Side-chain changes in a minibinder against a bacterial nucleotidyltransferase

The target was a nucleotidyltransferase from the Terrabacteria group, or possibly one domain of it. The site lay mostly on helices and mixed exposed aromatic and aliphatic side chains with charged ones. All structures and outcomes described here were computed, and none was measured in an experiment.

Target sequence: MRNDSERIRDIRECIEKIEKYSVRGKKEFYEDELIQTWIIHNLQIIGEASRATSEEFKAKYPQVLWLKIADFRNLLVHEYFRVDLGIVWEIVENELPKLKQQINDILRDI

Starting binder, 87 residues: SEEEEAEKELIELLKGVSDKLTDKKIQYIINLVKSEKNAAKIFKELKKILEKLKKSGLSPEKIIALFMEAVARILGVPFDPEEYRRQ

Structure prediction before any mutation:
């Protein structure tokens, strides 16, 4: 259990790292391969943290789609050379804001 | 030493990629790897990756991006584009 709280803090930190560049918009994301690498790698870290978080901890926060978040890692690992940047940007734009709020709520509770 | 030889070989390969990959950027990359306990092994692995990339026919910009991705994956931390570019 020691590592669950730290994993949640890691998720928040990775979301903030993604936001550092995603606020520059979709066009800059598509045109800058280093920003793409940064965002994709931070998503993979989020996915691994979700996978590694204990089932006991996850059961306390069923509103979080832990399995969907863990899939960030799987989507990006085995199809690396065929990464769909549209899917990556959809996650950043449409999923991360809600996840960030849920993570902040968890961190206030523990 | 084995680490120093591997480091030197990787530096020489990086210098041949692009004028935009400056000595300061190269040293930044080298210093990140040198902080690792298994730096010699990491330098050798990165050398193999870079050799393959240089034979690929890809543009220098693409080679640099893919190499930086490999570094980030091996070290377990993503490179911040602004920190890299500031070098």
């Amino acid at each position: 259990m020691r590592n669950d709280s730290e994993r949640i803090r890691d998720i928040r930190e990775c979301i903030e790292k993604i936001e550092k560049y995603s606020v520059r918009g979709k066009k800059e994301f598509y045109e800058d391969e280093l920003i793409q690498t940064w965002i994709i790698h931070n998503l993979q870290i989020i996915g691994e943290a979700s996978r590694a978080t204990s089932e006991e901890f996850k059961a306390k926060y069923p509103q979080v789609l832990w399995l969907k978040i863990a899939d960030f890692r799987n989507l990006l690992v085995h199809e690396y050379f065929r990464v769909d940047l549209g899917i990556v940007w959809e996650i950043v734009e449409n999923e991360l804001p809600k996840l960030k709020q849920q993570i902040n709520d968890i961190l206030r509770d523990i | 030493s084995e680490e120093e030889e591997a480091e030197k070989e990787l530096i020489e390969l990086l210098k041949g990629v692009s004028d935009k990959l400056t000595d300061k950027k190269i040293q930044y990359i080298i210093n990140l790897v040198k902080s690792e306990k298994n730096a010699a092994k990491i330098f050798k692995e990165l050398k193999k990756i870079l050799e393959k990339l240089k034979k690929s026919g890809l543009s220098p910009e693409k080679i640099i991006a893919l190499f930086m991705e490999a570094v980030a994956r091996i070290l377990g931390v993503p490179f911040d584009p602004e920190e890299y570019r500031r070098q």

The starting binder, which served as the first lead, met the site with helix 4, helix 5 and the loop between them. Helix 4 lay along target E33, L34 and T37, while the loop and helix 5 covered target Y21 and W38 and reached K20, R24 and D32. Each variant was made from the current lead, the best design at that point, and every change was to a binder residue.

The variant with E82→D and R85→F had a far lower estimated affinity than the current lead. Both positions were in helix 5, where E82 had formed salt bridges with target K20 and R24, and R85 had paired with target D32 while resting on L34. The variant could not be placed reliably on the target. A shorter acid and a lost positive charge could each have undone those pairings, but their effects were not separated.

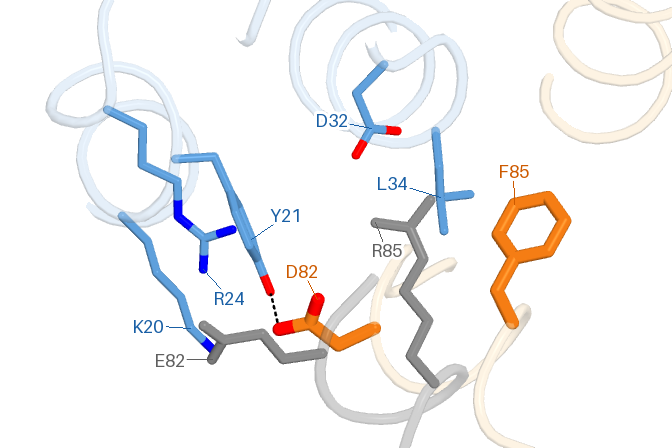
E82→D and R85→F near target K20, Y21, R24, D32 and L34, with old side chains in gray, new ones in orange and target residues in blue. Each close-up shows one of several predicted models, with close polar atoms joined by dashes; a bond that most other predictions lack is treated as absent in the text.

With K62→R and R85→E, the binder was predicted to bind much less tightly than the current lead. K62, in helix 4, had formed a salt bridge with target E33, and arginine preserved its charge. Glutamate at 85 put an acid where the binder had faced target D32. Repulsion there was a plausible cause, though the changes came together and no dependable bound structure emerged.

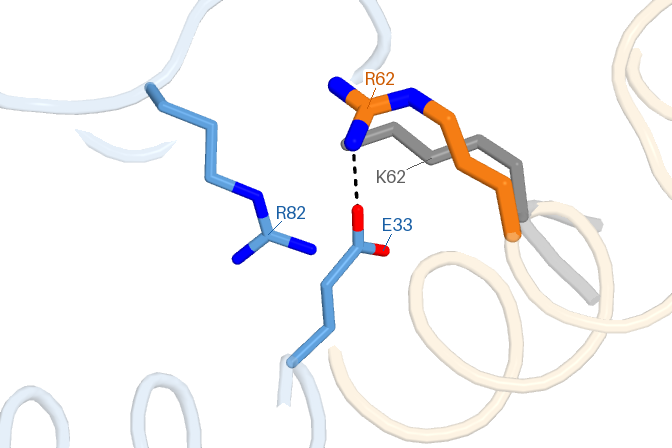
K62→R, shown with target E33 and R82.

The E82→N variant was modelled as engaging the target far more weakly than the current lead. Asparagine is neutral and shorter than glutamate, so it was presumably a poor partner for target K20 and R24. Its own contacts remained uncertain.

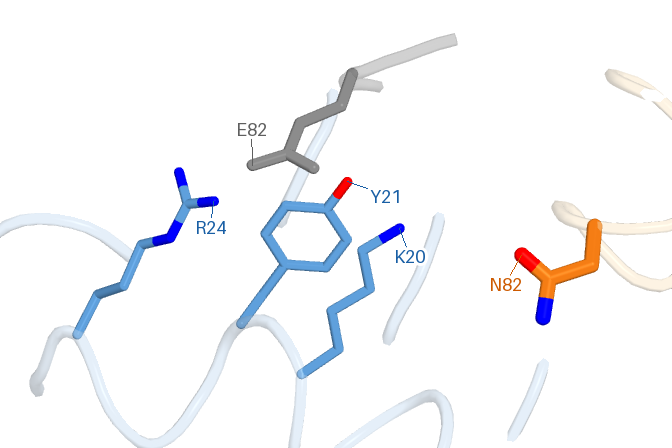
E82→N laid onto the earlier design's pose, beside target K20, Y21 and R24.

The binder bearing F79→I and P81→A fell far short of the current lead in the predictions. F79, in the loop, had only grazed target W38, whereas P81, at the start of helix 5, had nestled among target Y21, L34, I35 and W38. Alanine offers less surface and less backbone rigidity than proline, which may have mattered, but this pair gave no trustworthy placement and could not assign the loss to either change.

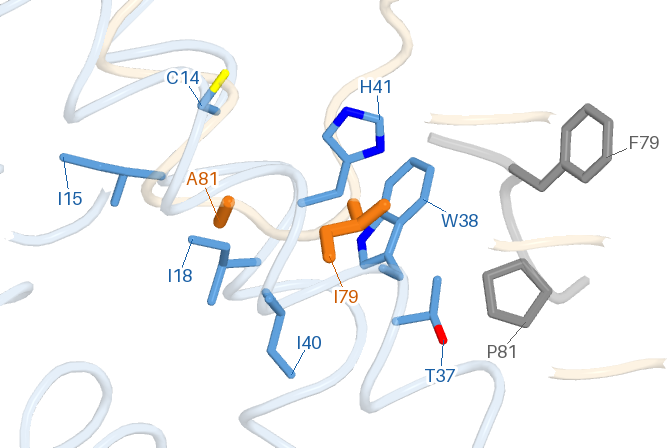
F79→I and P81→A laid onto the earlier design's pose, with target residues including T37, W38, I40 and H41.

D80→N was expected to weaken binding greatly. From the loop, D80 had made a salt bridge to target K20 and a hydrogen bond to Y21, and had lain against Y21 and W38. How the variant would sit was unclear. Since asparagine is nearly the same size as aspartate, the missing charge was the likeliest explanation.

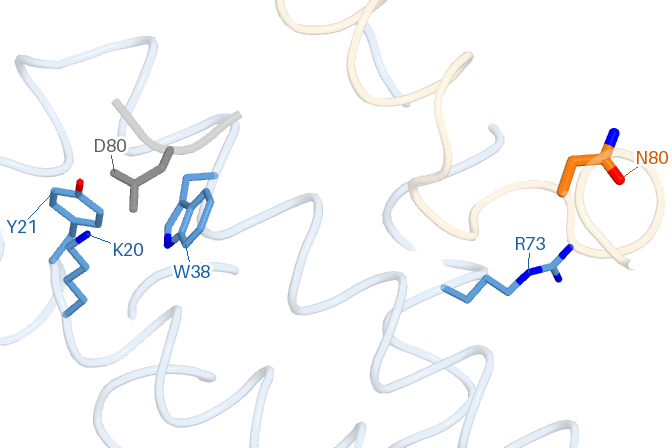
D80→N laid onto the earlier design's pose, with target K20, Y21, W38 and R73.

For P78→D, the estimated affinity was far higher than that of the current lead. The loop proline had rested on target W38, H41 and I45. Aspartate stayed against W38 and added a salt bridge to target K17, suggesting that it supplied a charge partner that proline could not. Elsewhere, binder A65 gained contact with target L34, and binder L66 with target F81. This variant became the current lead.

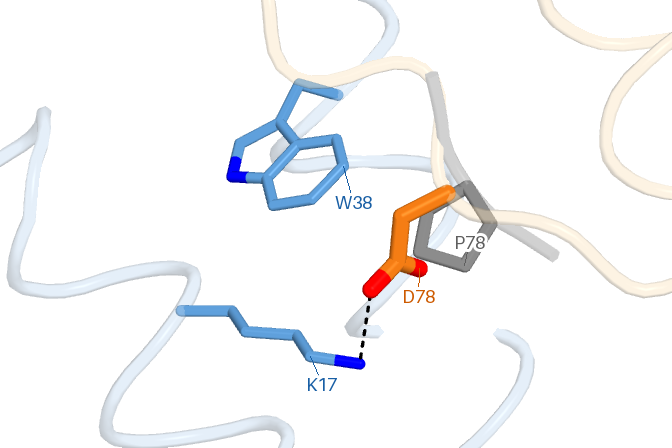
P78→D with target K17 and W38, the old binder laid onto the new pose.

The variant combining E69→L and A72→M was predicted to bind more tightly than the current lead. In helix 4, leucine kept the glutamate's packing against target T37 and H41 but gave up its hydrogen bond to H41. Methionine reached target W38 and H41, where alanine had made no lasting contact, and binder D78 picked up a hydrogen bond to H41. Fuller nonpolar coverage of the two rings may have helped, although neither change was tested alone. Both were carried forward.

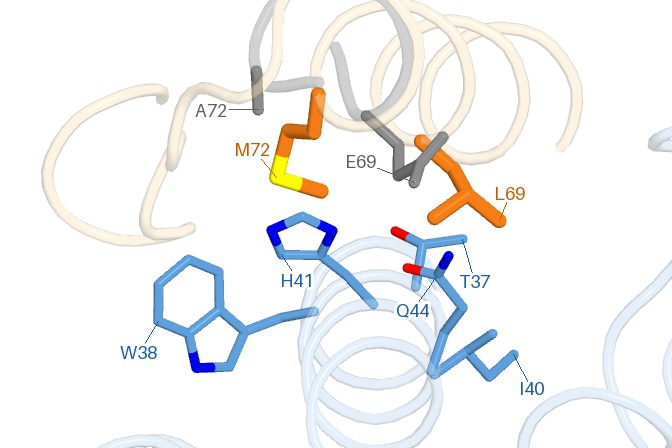
E69→L and A72→M, shown with target T37, W38, I40, H41 and Q44.

The K52→Y variant engaged the target about as strongly as the current lead in the model. Lysine and tyrosine at this helix 3 position both leaned on target F81, so the ring apparently added little. The change was not kept.

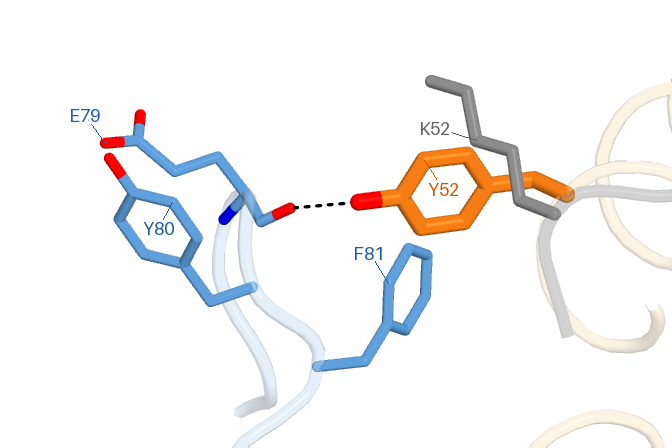
K52→Y beside target E79, Y80 and F81.

The binder bearing D78→I was predicted to underperform the current lead by a wide margin. Isoleucine still touched target W38 but could form neither the salt bridge to K17 nor the hydrogen bond to H41. Binder M72 also lost contact with target W38. Nonpolar bulk seemed a poor substitute for those interactions.

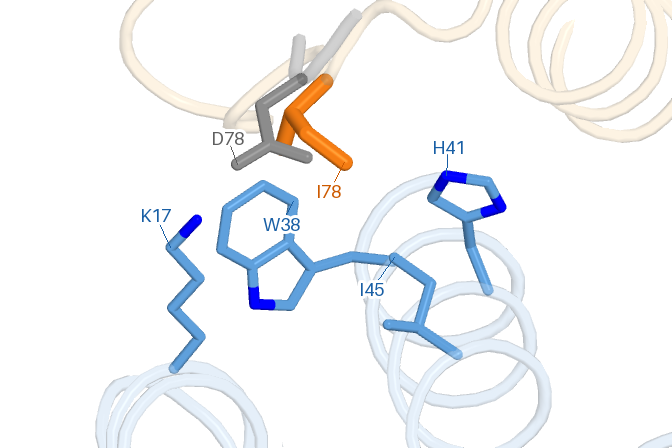
D78→I with target K17, W38, H41 and I45.

D78→P, which restored the starting residue, was expected to weaken binding sharply. Proline likewise kept target W38 and gave up the polar links to K17 and H41. A new hydrogen bond from binder R73 to target Q44 evidently did not compensate, and D78 stayed.

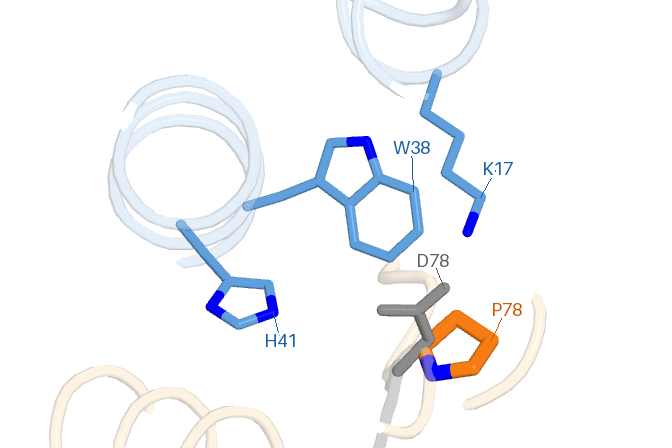
D78→P with target K17, W38 and H41.

The S59→R variant's estimated affinity was close to that of the current lead. The loop serine had no regular partner on the target, while arginine formed a salt bridge with target E33. Exposed ion pairs often barely repay the cost of shedding water and fixing a long side chain, which may have applied here. Serine was retained.

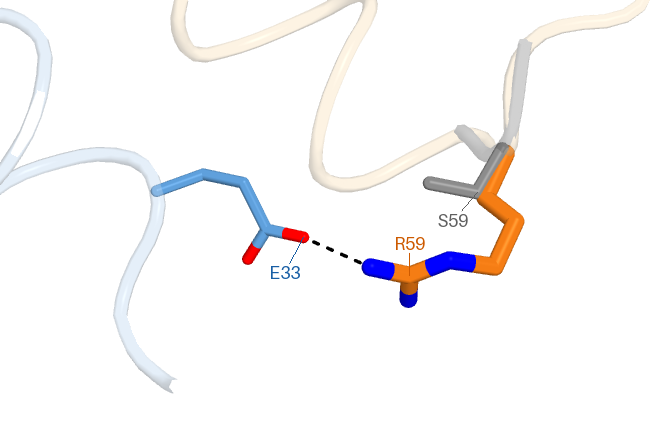
S59→R and target E33.

With P81→I, the binder was predicted to bind less tightly than the current lead. Isoleucine kept the proline's contacts with target Y21, L34 and W38 and added I35, and neighbouring binder residues made some new contacts too. However, binder D80 lost its salt bridge to target K20 and its hydrogen bond to Y21, and binder D78 lost its hydrogen bond to target H41. The bulkier residue appeared to gain packing at the expense of the loop's polar interactions.

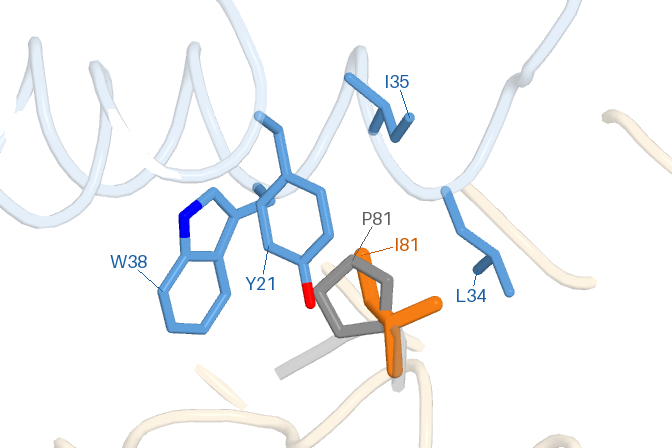
P81→I among target Y21, L34, I35 and W38.

The E82→I variant was computed to engage the target much less strongly than the current lead. The salt bridges to target K20 and R24 disappeared, and isoleucine settled on target Y21, L34, I35 and W38, the patch that binder P81 had occupied. Binder E83 paired with target K20 instead, while binder A65, L69 and D78 each lost packing. The nonpolar side chain may have drawn helix 5 out of register.

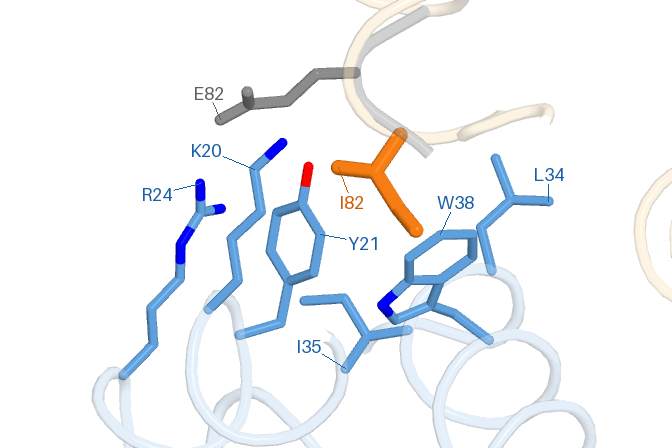
E82→I with target K20, Y21, R24, L34, I35 and W38.

The binder bearing E61→L and D80→I did far worse than the current lead in the predictions. In helix 4, leucine lay against target E33, which E61 had scarcely reached. I80 lost the salt bridge to target K20 and moved onto Y21, L34, I35 and W38. The whole binder shifted, bringing its D78 near the like charge of target E13. Given the earlier D80→N result, removal of that acid was the more likely cause.

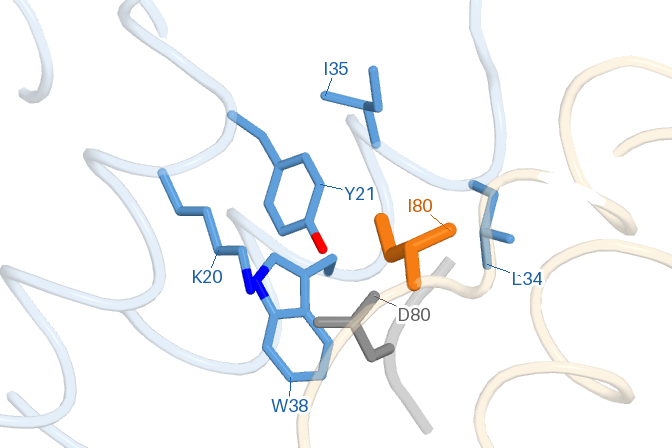
D80→I with target K20, Y21, L34, I35 and W38.

F79→I on its own was expected to strengthen binding relative to the current lead. Both side chains only brushed target W38, so direct contacts did not explain the gain. Binder M68 came to rest on target L34, perhaps through a small adjustment between the loop and helix 4. The variant became the current lead. It also pointed to P81→A as the harmful half of the earlier pair, though that pair was made in a different background.

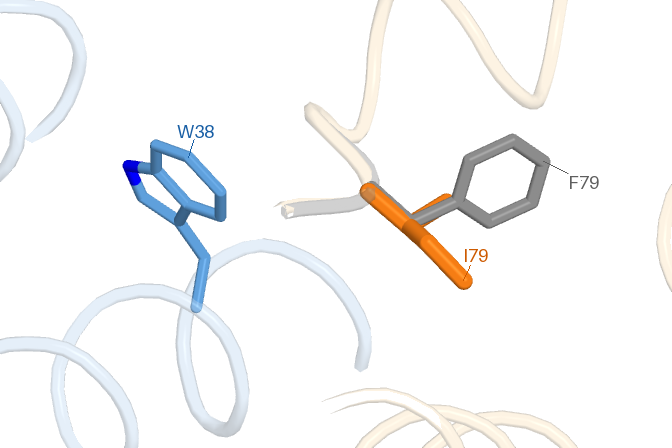
F79→I beside target W38.

The affinity estimated for L69→Y was similar to that of the current lead. Tyrosine kept target T37 and H41, exchanged L76 for V77 and formed a hydrogen bond to Q44. Contacts appeared elsewhere too, but binder A65 lost its packing and backbone hydrogen bond with target T37. Gains and losses may have cancelled, and leucine stayed.

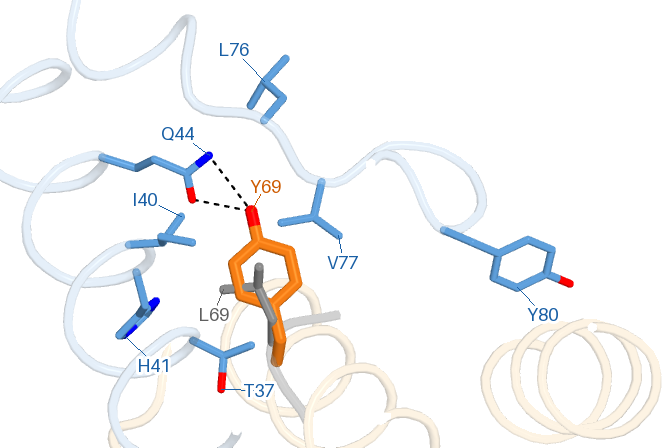
L69→Y with target T37, I40, H41, Q44, L76, V77 and Y80.

The variant with D78→P and Y84→F was predicted to bind about as tightly as the current lead. Proline again lost the links to target K17 and H41, and phenylalanine in helix 5 made less contact with target L34 than tyrosine had. These contacts did not explain why proline was now tolerated. Y84→F or the presence of binder I79 might have offset the loss, so the value of D78 seemed to depend on its surroundings. Neither change was kept.

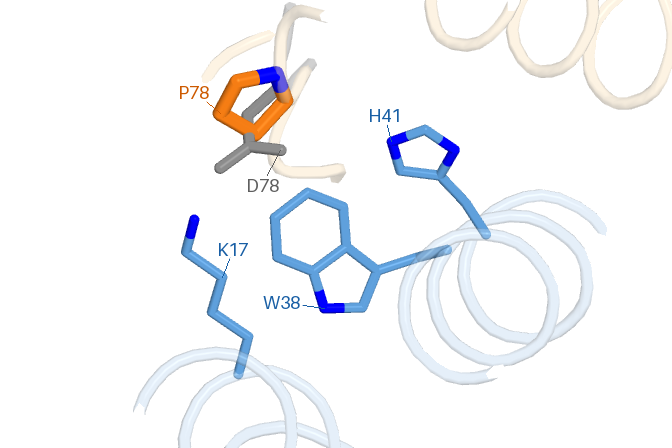
D78→P, shown beside target K17, W38 and H41.

The K62→E variant was modelled as engaging the target about as strongly as the current lead. In that lead, K62 lay against target E33 without the salt bridge of the starting design, and glutamate made only glancing contact. Tolerance of a reversed charge suggested that this position contributed little.

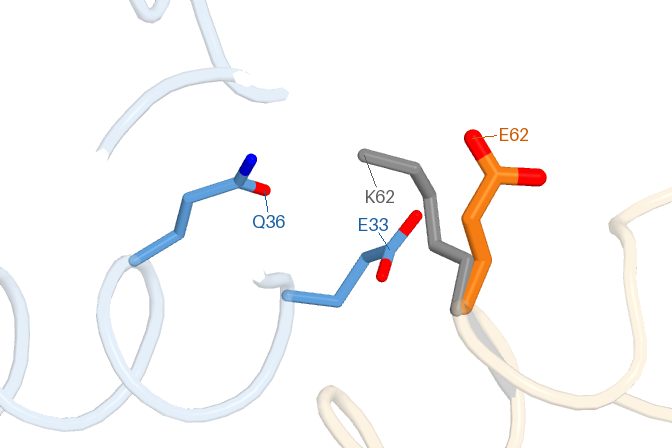
K62→E with target E33 and Q36.

The binder bearing K62→M was predicted to perform like the current lead. Methionine rested on target E33 as lysine had. Binder E61 also met E33, and binder R73 paired with target E48, without apparent benefit. Lysine was retained.

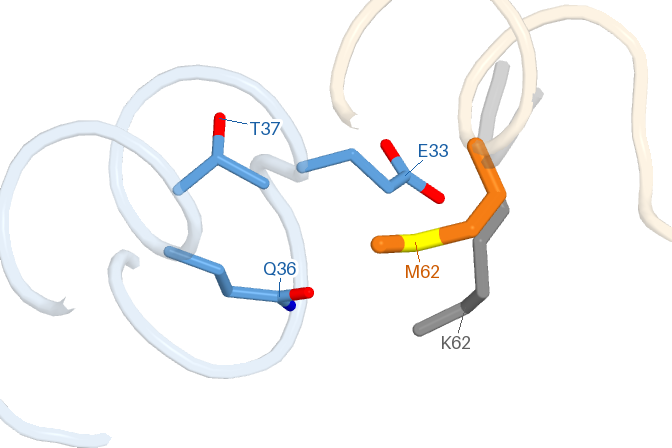
K62→M with target E33, Q36 and T37.

The best design overall carried E69→L, A72→M, P78→D and F79→I. It ranked far above the starting binder in predicted binding, and its interface was modelled with confidence.

Final sequence: SEEEEAEKELIELLKGVSDKLTDKKIQYIINLVKSEKNAAKIFKELKKILEKLKKSGLSPEKIIALFMLAVMRILGVDIDPEEYRRQ

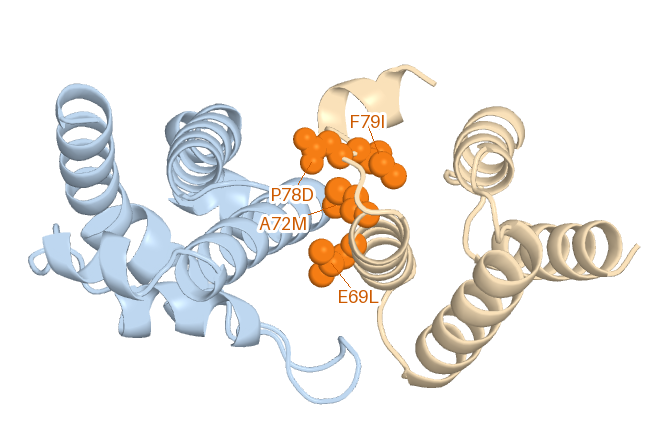
The whole final complex, with the target in pale blue, the binder in pale orange and the side chains that differ from the start as orange spheres.

The predictions favored an acidic stretch on the binder facing the target's basic residues: D78 for target K17 and H41, D80 for target K20 and Y21, and E82 for target K20 and R24. Every replacement of D80 or E82 fared much worse, even by a neutral amide. Aspartate was also preferred at 78, although proline matched it in one combination. Between the acids, binder P81 suited the nonpolar patch of target Y21, L34 and W38 better than a bulkier isoleucine, and isoleucine was preferred to phenylalanine at binder position 79. Binder R85 appeared worth keeping opposite target D32, though it was only ever changed alongside another residue.

Along helix 4, the predictions favored the nonpolar pair L69 and M72 over target T37, W38 and H41, with tyrosine an acceptable alternative at 69. Single changes at binder positions 52, 59 and 62 made little difference. They argued most clearly against trading the acids at 80 and 82 for nonpolar side chains, or adding packing that disturbed the polar contacts around target Y21.